The target is a DNA primase/nucleoside triphosphatase C-terminal domain-containing protein from Micrococcaceae, possibly represented here by a single domain. Its site combines helix, strand and loop residues, with a hydrophobic patch bordered by acidic loops. The binder is a 116-residue nanobody (VHH).

Target sequence: MTMSDYSRFISDCIAADAGEDHGLTDDELYGVYISWCALRRQIPEPCKAFWAAMAKLGFDERRRINRRYVRPGLRMTGPAAVDYILASRASLA

Starting nanobody sequence: QVQLVESGGGLVRTGGSLRLSCAASGSSSTIPRAKWYRQAPGLQREWIATIYGDGFARYASSVEGRFTGSRENEETVYLYLNNLEPEDTAVYYCEVSLLGRSETYWGQGTQVTVSS

Numbering is sequential along each chain and follows no antibody scheme. All structures and binding effects here are computed predictions, not experimental findings.

At the start, binder CDR1 residues Arg33 and Lys35 form salt bridges with target Glu61, while CDR2 lies across target Ala16, Phe59 and Leu74. In CDR3, binder Leu99 rests against target Lys56.

Following p.Phe56Leu in CDR2, the binder is predicted to bind more tightly than the starting design. The phenylalanine contacts target Ile10, Ile14, Ala15, Ala16, Phe59 and Leu74, whereas leucine keeps only Ala16 and Phe59. However, binder Tyr52 now reaches target Leu74, and binder Asp54 meets target Ile10 and Phe59. A smaller hydrophobic residue may let its neighbours settle closer. The mutation is carried forward.

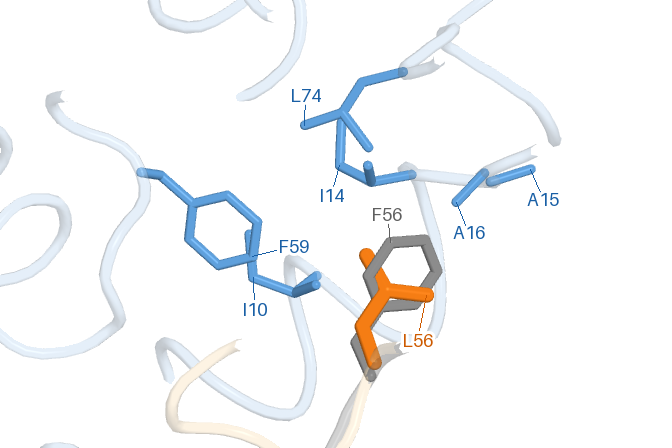
The p.Phe56Leu site, with the old side chain gray, the new one orange, and target Ile10, Ile14, Ala15, Ala16, Phe59 and Leu74 blue. These views use one predicted model apiece and draw its polar contacts as dashes; a bond that most other predictions lack is treated as absent in the text.

Bearing p.Arg33Tyr in CDR1, the binder is expected to bind far less strongly than the best design so far. Arginine forms salt bridges with target Asp60 and Glu61 and hydrogen-bonds to the backbone of target Gly58. The variant cannot be placed reliably, but a neutral ring is presumably a poor match for this acidic loop.

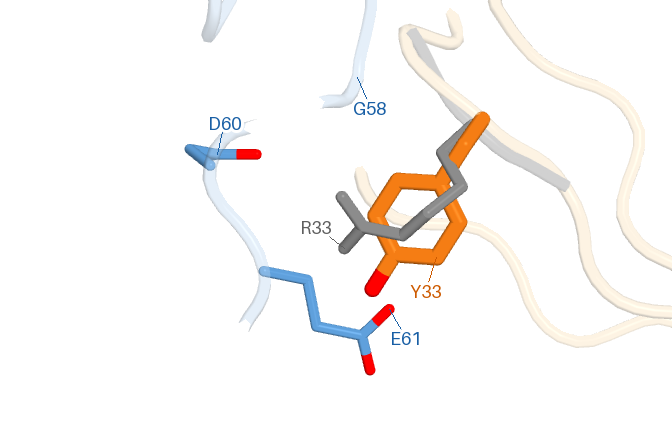
The p.Arg33Tyr variant laid onto the earlier pose, beside target Gly58, Asp60 and Glu61.

For p.Tyr52Arg in CDR2, predicted binding is sharply down. Tyrosine lies against target Gly58, Phe59 and Leu74, and no dependable arrangement emerges with arginine. A flexible, charged side chain probably suits this largely nonpolar surface less well than a broad ring.

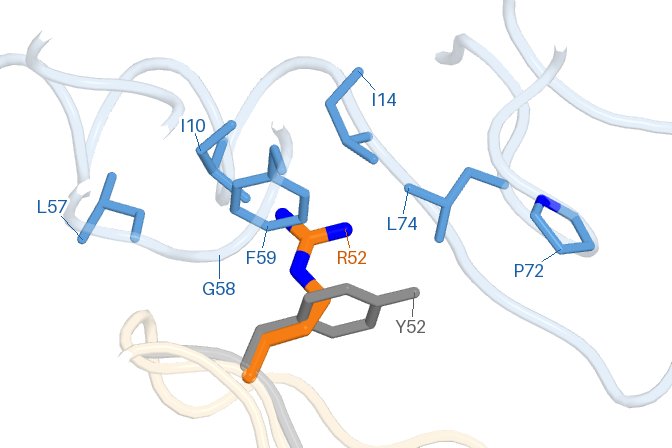
The p.Tyr52Arg variant laid onto the earlier pose, with target residues including Gly58, Phe59 and Leu74.

In comparison to the best design so far, the binder carrying p.Arg33Lys shows a large loss of computed affinity. Lysine keeps the salt bridge to target Glu61, but loses the one to Asp60, the hydrogen bond to Gly58 and the packing against the loop. Positive charge alone seems insufficient: arginine's broad guanidinium group can span partners that lysine's compact amine cannot.

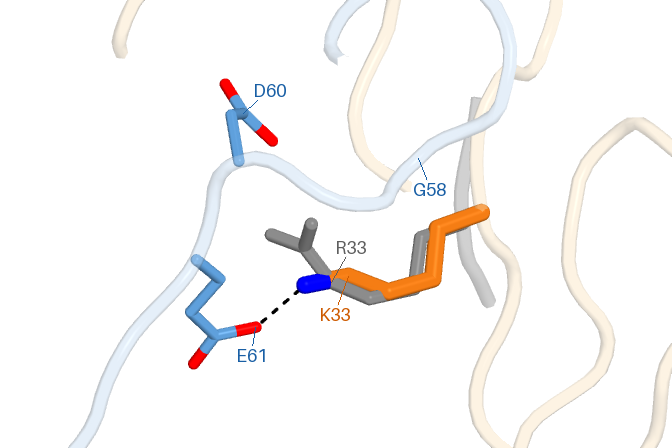
The p.Arg33Lys site with target Gly58, Asp60 and Glu61.

Modelled binding after p.Tyr52His is much weaker. Histidine still touches target Phe59 and adds a hydrogen bond to the Gly58 backbone, but does not reach Leu74. Binder Arg33 loses its own hydrogen bond to target Gly58 and its salt bridge to Glu61. Binder Arg58 gains packing against target Glu20 but loses a hydrogen bond to Asp17. The new contacts apparently do not repay these losses.

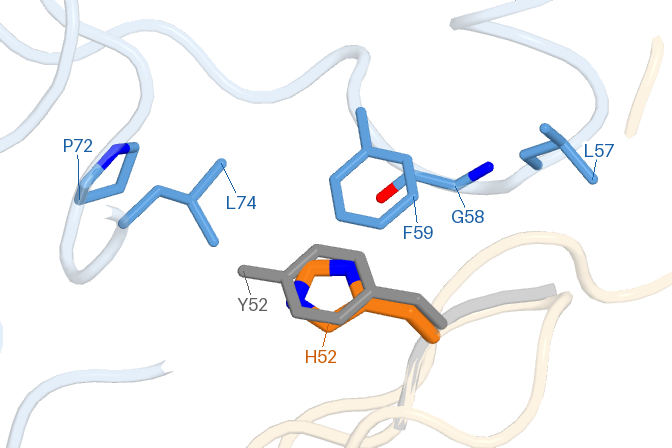
The p.Tyr52His site with target Leu57, Gly58, Phe59, Pro72 and Leu74.

Following p.Arg58Trp in CDR2, the binder is predicted to bind far less tightly. In the best design so far, this arginine forms a salt bridge with target Glu20, hydrogen-bonds to the backbones of Asp17, Gly19 and Pro72, and rests against Ala16, Pro72 and Gly73. The variant's placement is uncertain, and a rigid, uncharged indole is unlikely to reproduce that network.

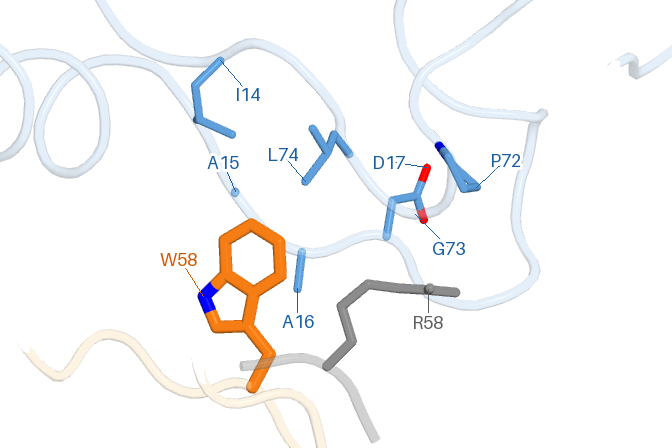
The p.Arg58Trp site with target residues including Ala16, Asp17, Pro72 and Gly73.

Bearing p.Arg58Lys, the binder is expected to bind much less strongly. Lysine retains contact with target Ala16 and the salt bridge to Glu20, but makes none of arginine's backbone hydrogen bonds. Binder Tyr52 also loses target Leu74. As at binder position 33, hydrogen-bond geometry appears to matter in addition to charge.

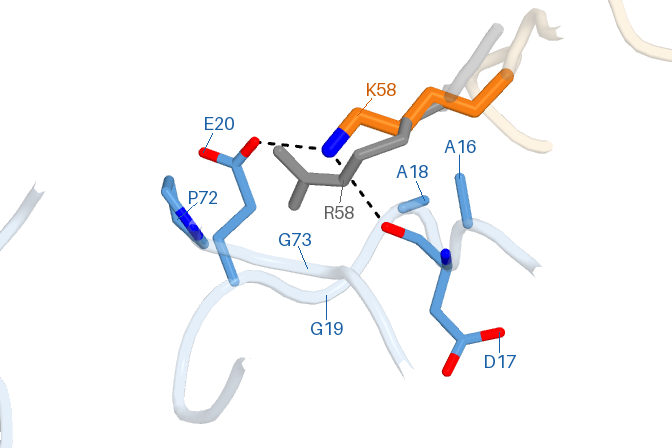
The p.Arg58Lys site with target Ala16 through Glu20, Pro72 and Gly73.

For p.Arg58Glu, predicted binding is steeply down, and the complex has no reliable geometry. Glutamate would bring a negative charge near target Glu20, and its carboxylate cannot donate hydrogen bonds to backbone carbonyls as arginine does. Both differences plausibly contribute.

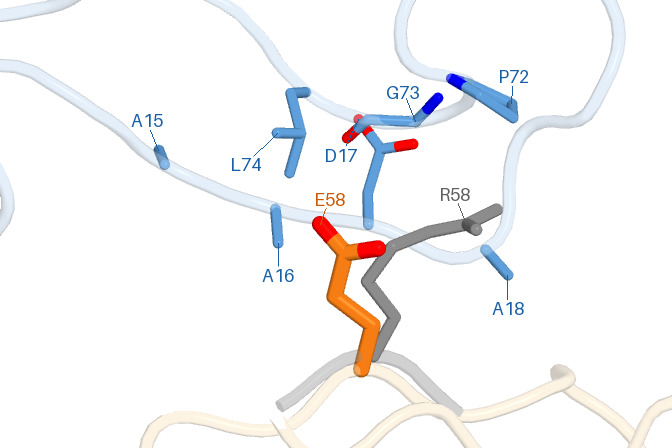
The p.Arg58Glu variant laid onto the earlier pose, with target residues including Ala16, Asp17, Ala18 and Pro72.

Compared with the best design so far, the binder carrying p.Arg33His shows a large loss of predicted affinity. Its position on the target is unresolved. Histidine is shorter than arginine and mostly neutral at physiological pH, so it probably cannot maintain the salt bridges to target Asp60 and Glu61.

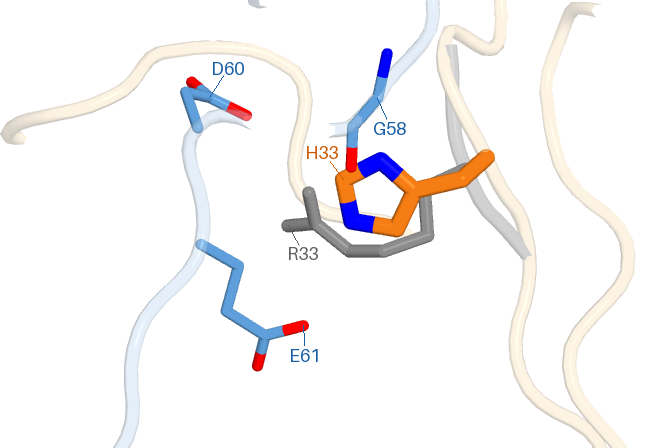
The p.Arg33His variant laid onto the earlier pose, beside target Gly58, Asp60 and Glu61.

Computed binding after p.Ala57Val in CDR2 is stronger. Both side chains only graze target Ala16, so direct contacts do not explain the gain. Neighbouring binder Arg58 acquires a hydrogen bond to the backbone of target Ala18, suggesting an indirect benefit, although it also approaches the like-charged target Arg63. Binder Arg33 loses its packing against target Gly58. The mutation is kept alongside p.Phe56Leu.

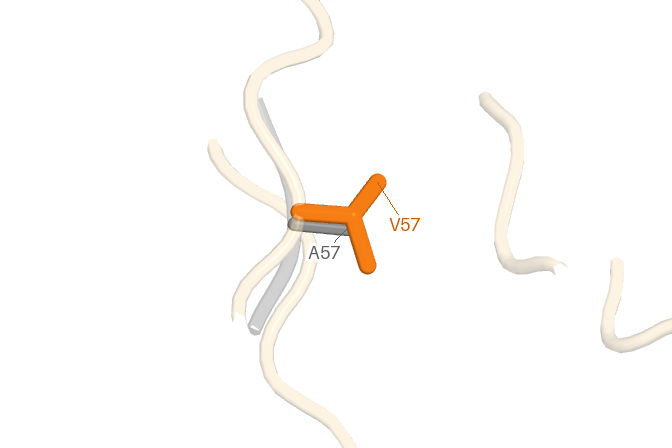
The p.Ala57Val site, with no target residue close enough to be drawn.

Following p.Gly53Val in CDR2, the binder is predicted to bind far less tightly. Glycine makes a main-chain hydrogen bond with the backbone of target Leu57, which valine replaces with simple packing. Binder Tyr52, Asp54 and Arg58 also lose contacts with target Leu74, Phe59 and Ala18, respectively. A branched side chain probably obstructs the close approach of the two backbones.

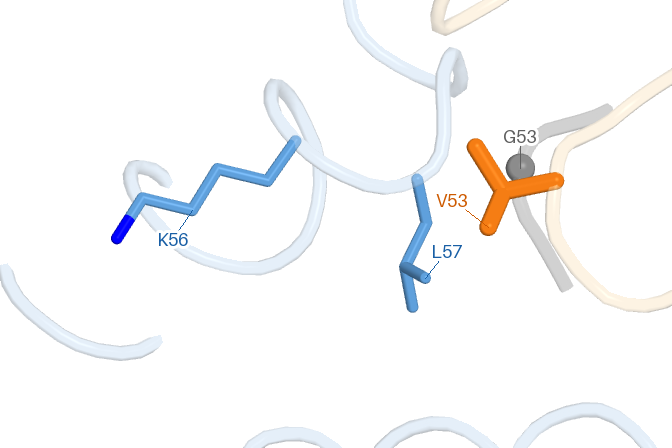
The p.Gly53Val site with target Lys56 and Leu57.

Bearing p.Tyr52His, this time in the design containing Val57, the binder is expected to bind much less strongly. Histidine again bonds to the target Gly58 backbone and misses Leu74, while binder Arg33 again loses its hydrogen bond to that glycine, hinting at competition. Binder Trp47 gains contact with target Glu20, but binder Asp54 and Arg58 lose their links to target Ser7 and Asp17, respectively.

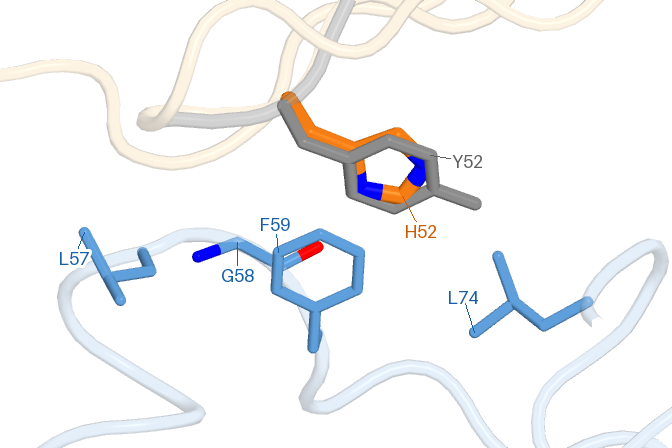
The p.Tyr52His site with target Leu57, Gly58, Phe59 and Leu74.

For p.Asp54Gly in CDR2, predicted binding is up. Aspartate sits against target Ser7, Ile10 and Phe59, whereas glycine merely brushes Ser7, Ile10, Ser11 and Leu57. In exchange, binder Leu56 extends its contacts to target Ile14, Ala15 and Leu74, and binder Arg58 is no longer close to target Arg63. Removing a carboxylate from nonpolar surroundings, or freeing the backbone, may help the loop seat itself. This mutation joins p.Phe56Leu and p.Ala57Val.

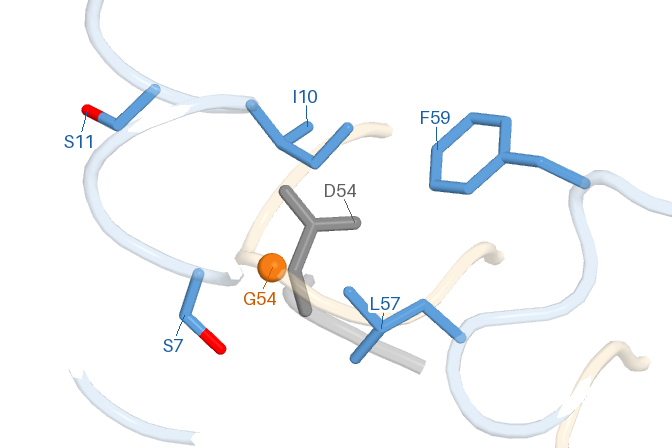
The p.Asp54Gly site with target Ser7, Ile10, Ser11, Leu57 and Phe59.

In comparison to the best design so far, the binder carrying p.Arg33Ser shows a loss of predicted affinity. The binder shifts, and serine, lacking arginine's salt bridges, hydrogen-bonds to the backbones of target Lys56 and Gly58 and touches Leu57. Binder Lys35 switches from target Glu61 to Asp60, and binder Leu56 trades target Phe59 and Leu74 for Ile10. Partial compensation may explain why the penalty is smaller than in the preceding trials at this position, although those start from a different design.

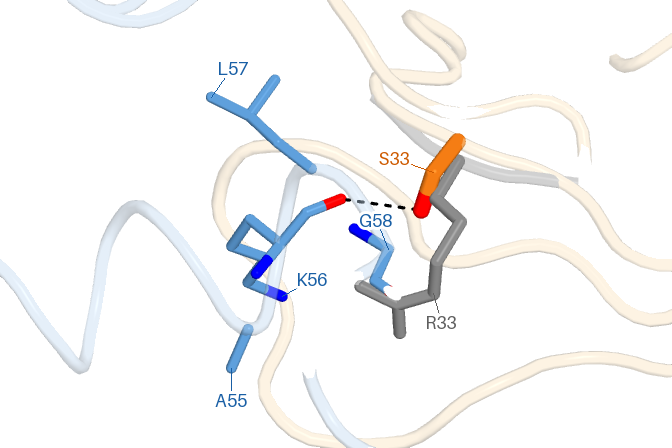
The p.Arg33Ser site, with the old binder laid onto the new pose, beside target Ala55 through Gly58.

Modelled binding after p.Arg33Tyr, now tested with binder Gly54 and Val57 present, is much weaker. Tyrosine lies against target Leu57 and Gly58 without replacing arginine's salt bridges or hydrogen bond. Binder Pro32, Tyr52 and Leu56 also lose target Lys56, Leu74 and Ile14, respectively. Ring packing seems a poor substitute for polar anchoring here.

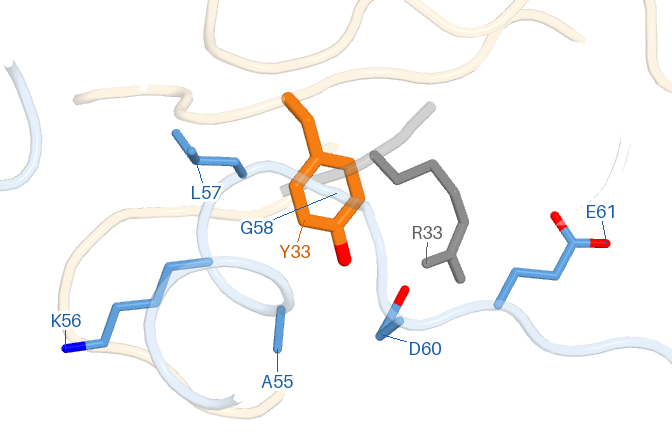
The p.Arg33Tyr site with target residues including Leu57, Gly58, Asp60 and Glu61.

Following p.Leu56Ala, the binder is predicted to bind far less tightly. Leucine covers target Ile14, Ala15, Ala16, Phe59 and Leu74, while the alanine variant has no trustworthy placement. A methyl group is probably too small for this patch. Together with the first trial, this suggests that an intermediate hydrophobic size fits best.

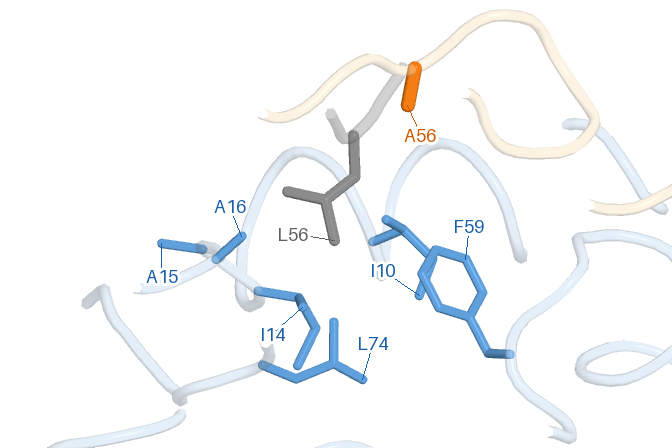
The p.Leu56Ala site with target Ile10, Ile14, Ala15, Ala16, Phe59 and Leu74.

Bearing p.Gly53Asp, the binder is expected to bind far less strongly. Aspartate preserves the backbone hydrogen bond to target Leu57 and adds packing there, yet binder Leu56 loses target Ile14 and Leu74. Binder Arg58 gains packing against target Asp17 but loses its hydrogen bond to Ala18. Since valine and aspartate both disturb neighbouring contacts, added bulk is a likelier shared cause than loss of the backbone bond.

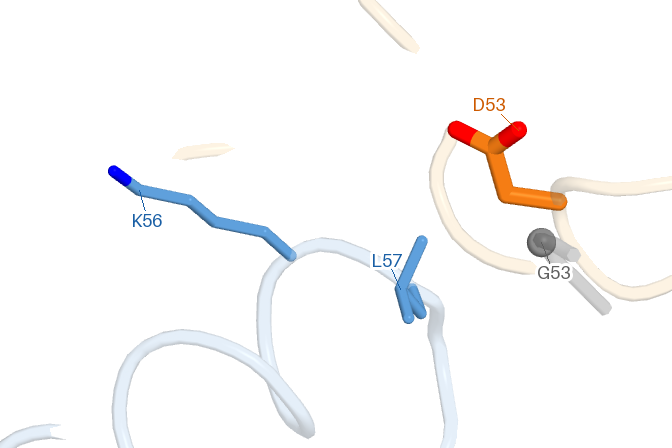
The p.Gly53Asp site with target Lys56 and Leu57.

For p.Tyr59Ile in CDR2, computed binding is down. Tyrosine only skims target Asp17 and Ala18, and isoleucine only Ala18, so direct contacts explain little. Adjacent binder Arg58 gains target Leu74 but loses its hydrogen bond to Ala18, suggesting that the tyrosine helps position it.

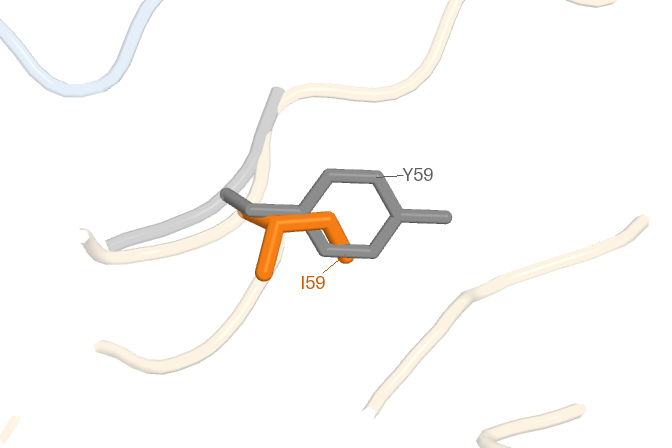
The p.Tyr59Ile site, with no target residue near enough to be drawn.

Compared with the best design so far, the binder carrying p.Tyr52Ser shows a large loss of predicted affinity. Of tyrosine's partners, serine retains only target Phe59, and the binder moves on the target. Binder Pro32 and Arg33 now touch target Leu57, and binder Arg58 bonds to the target Gly58 backbone. Binder Arg33 loses its hydrogen bond to target Gly58, its salt bridge to Asp60 and its packing against Glu61. The tyrosine ring may therefore help hold the surrounding interface in place.

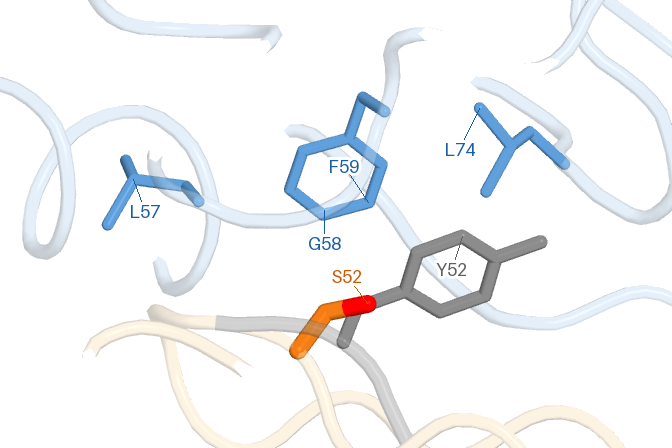
The p.Tyr52Ser site with target Leu57, Gly58, Phe59 and Leu74.

The best design overall combines p.Asp54Gly, p.Phe56Leu and p.Ala57Val, all in CDR2. It is predicted to bind far better than the starting nanobody, and its interface is modelled with confidence.

Final nanobody sequence: QVQLVESGGGLVRTGGSLRLSCAASGSSSTIPRAKWYRQAPGLQREWIATIYGGGLVRYASSVEGRFTGSRENEETVYLYLNNLEPEDTAVYYCEVSLLGRSETYWGQGTQVTVSS

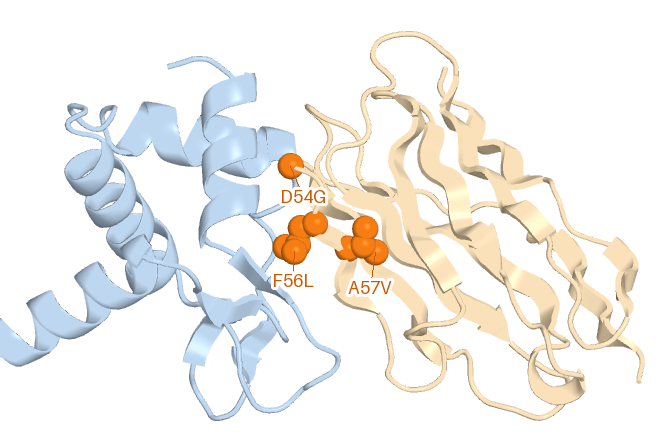
The whole final complex, with the target pale blue, the binder pale orange and the side chains that differ from the start as orange spheres.

The predictions favor a binder that covers this target's hydrophobic patch and anchors an arginine in each adjoining acidic loop. Binder Arg33 engages target Asp60, Glu61 and the Gly58 backbone. Binder Arg58 engages target Glu20 and the backbones of Asp17, Ala18, Gly19 and Pro72. Every replacement tried at either position is disfavored, including lysine. Binder Lys35 pairs with target Glu61, and binder Pro32 and Leu99 contact target Lys56, but no trial tests their importance.

Over the patch around target Phe59 and Leu74, the predictions favor tyrosine at binder position 52 and a medium-sized hydrophobic residue, leucine, at 56. They prefer glycine at binder position 53, where the backbones meet, and glycine over aspartate at 54. Binder Val57 and Tyr59 are favored despite minimal contact, possibly because they support the arginine between them. The changes to avoid in the binder are replacing either arginine, adding bulk at 53, exchanging Tyr52 for a smaller or charged residue, and trimming Leu56 to alanine.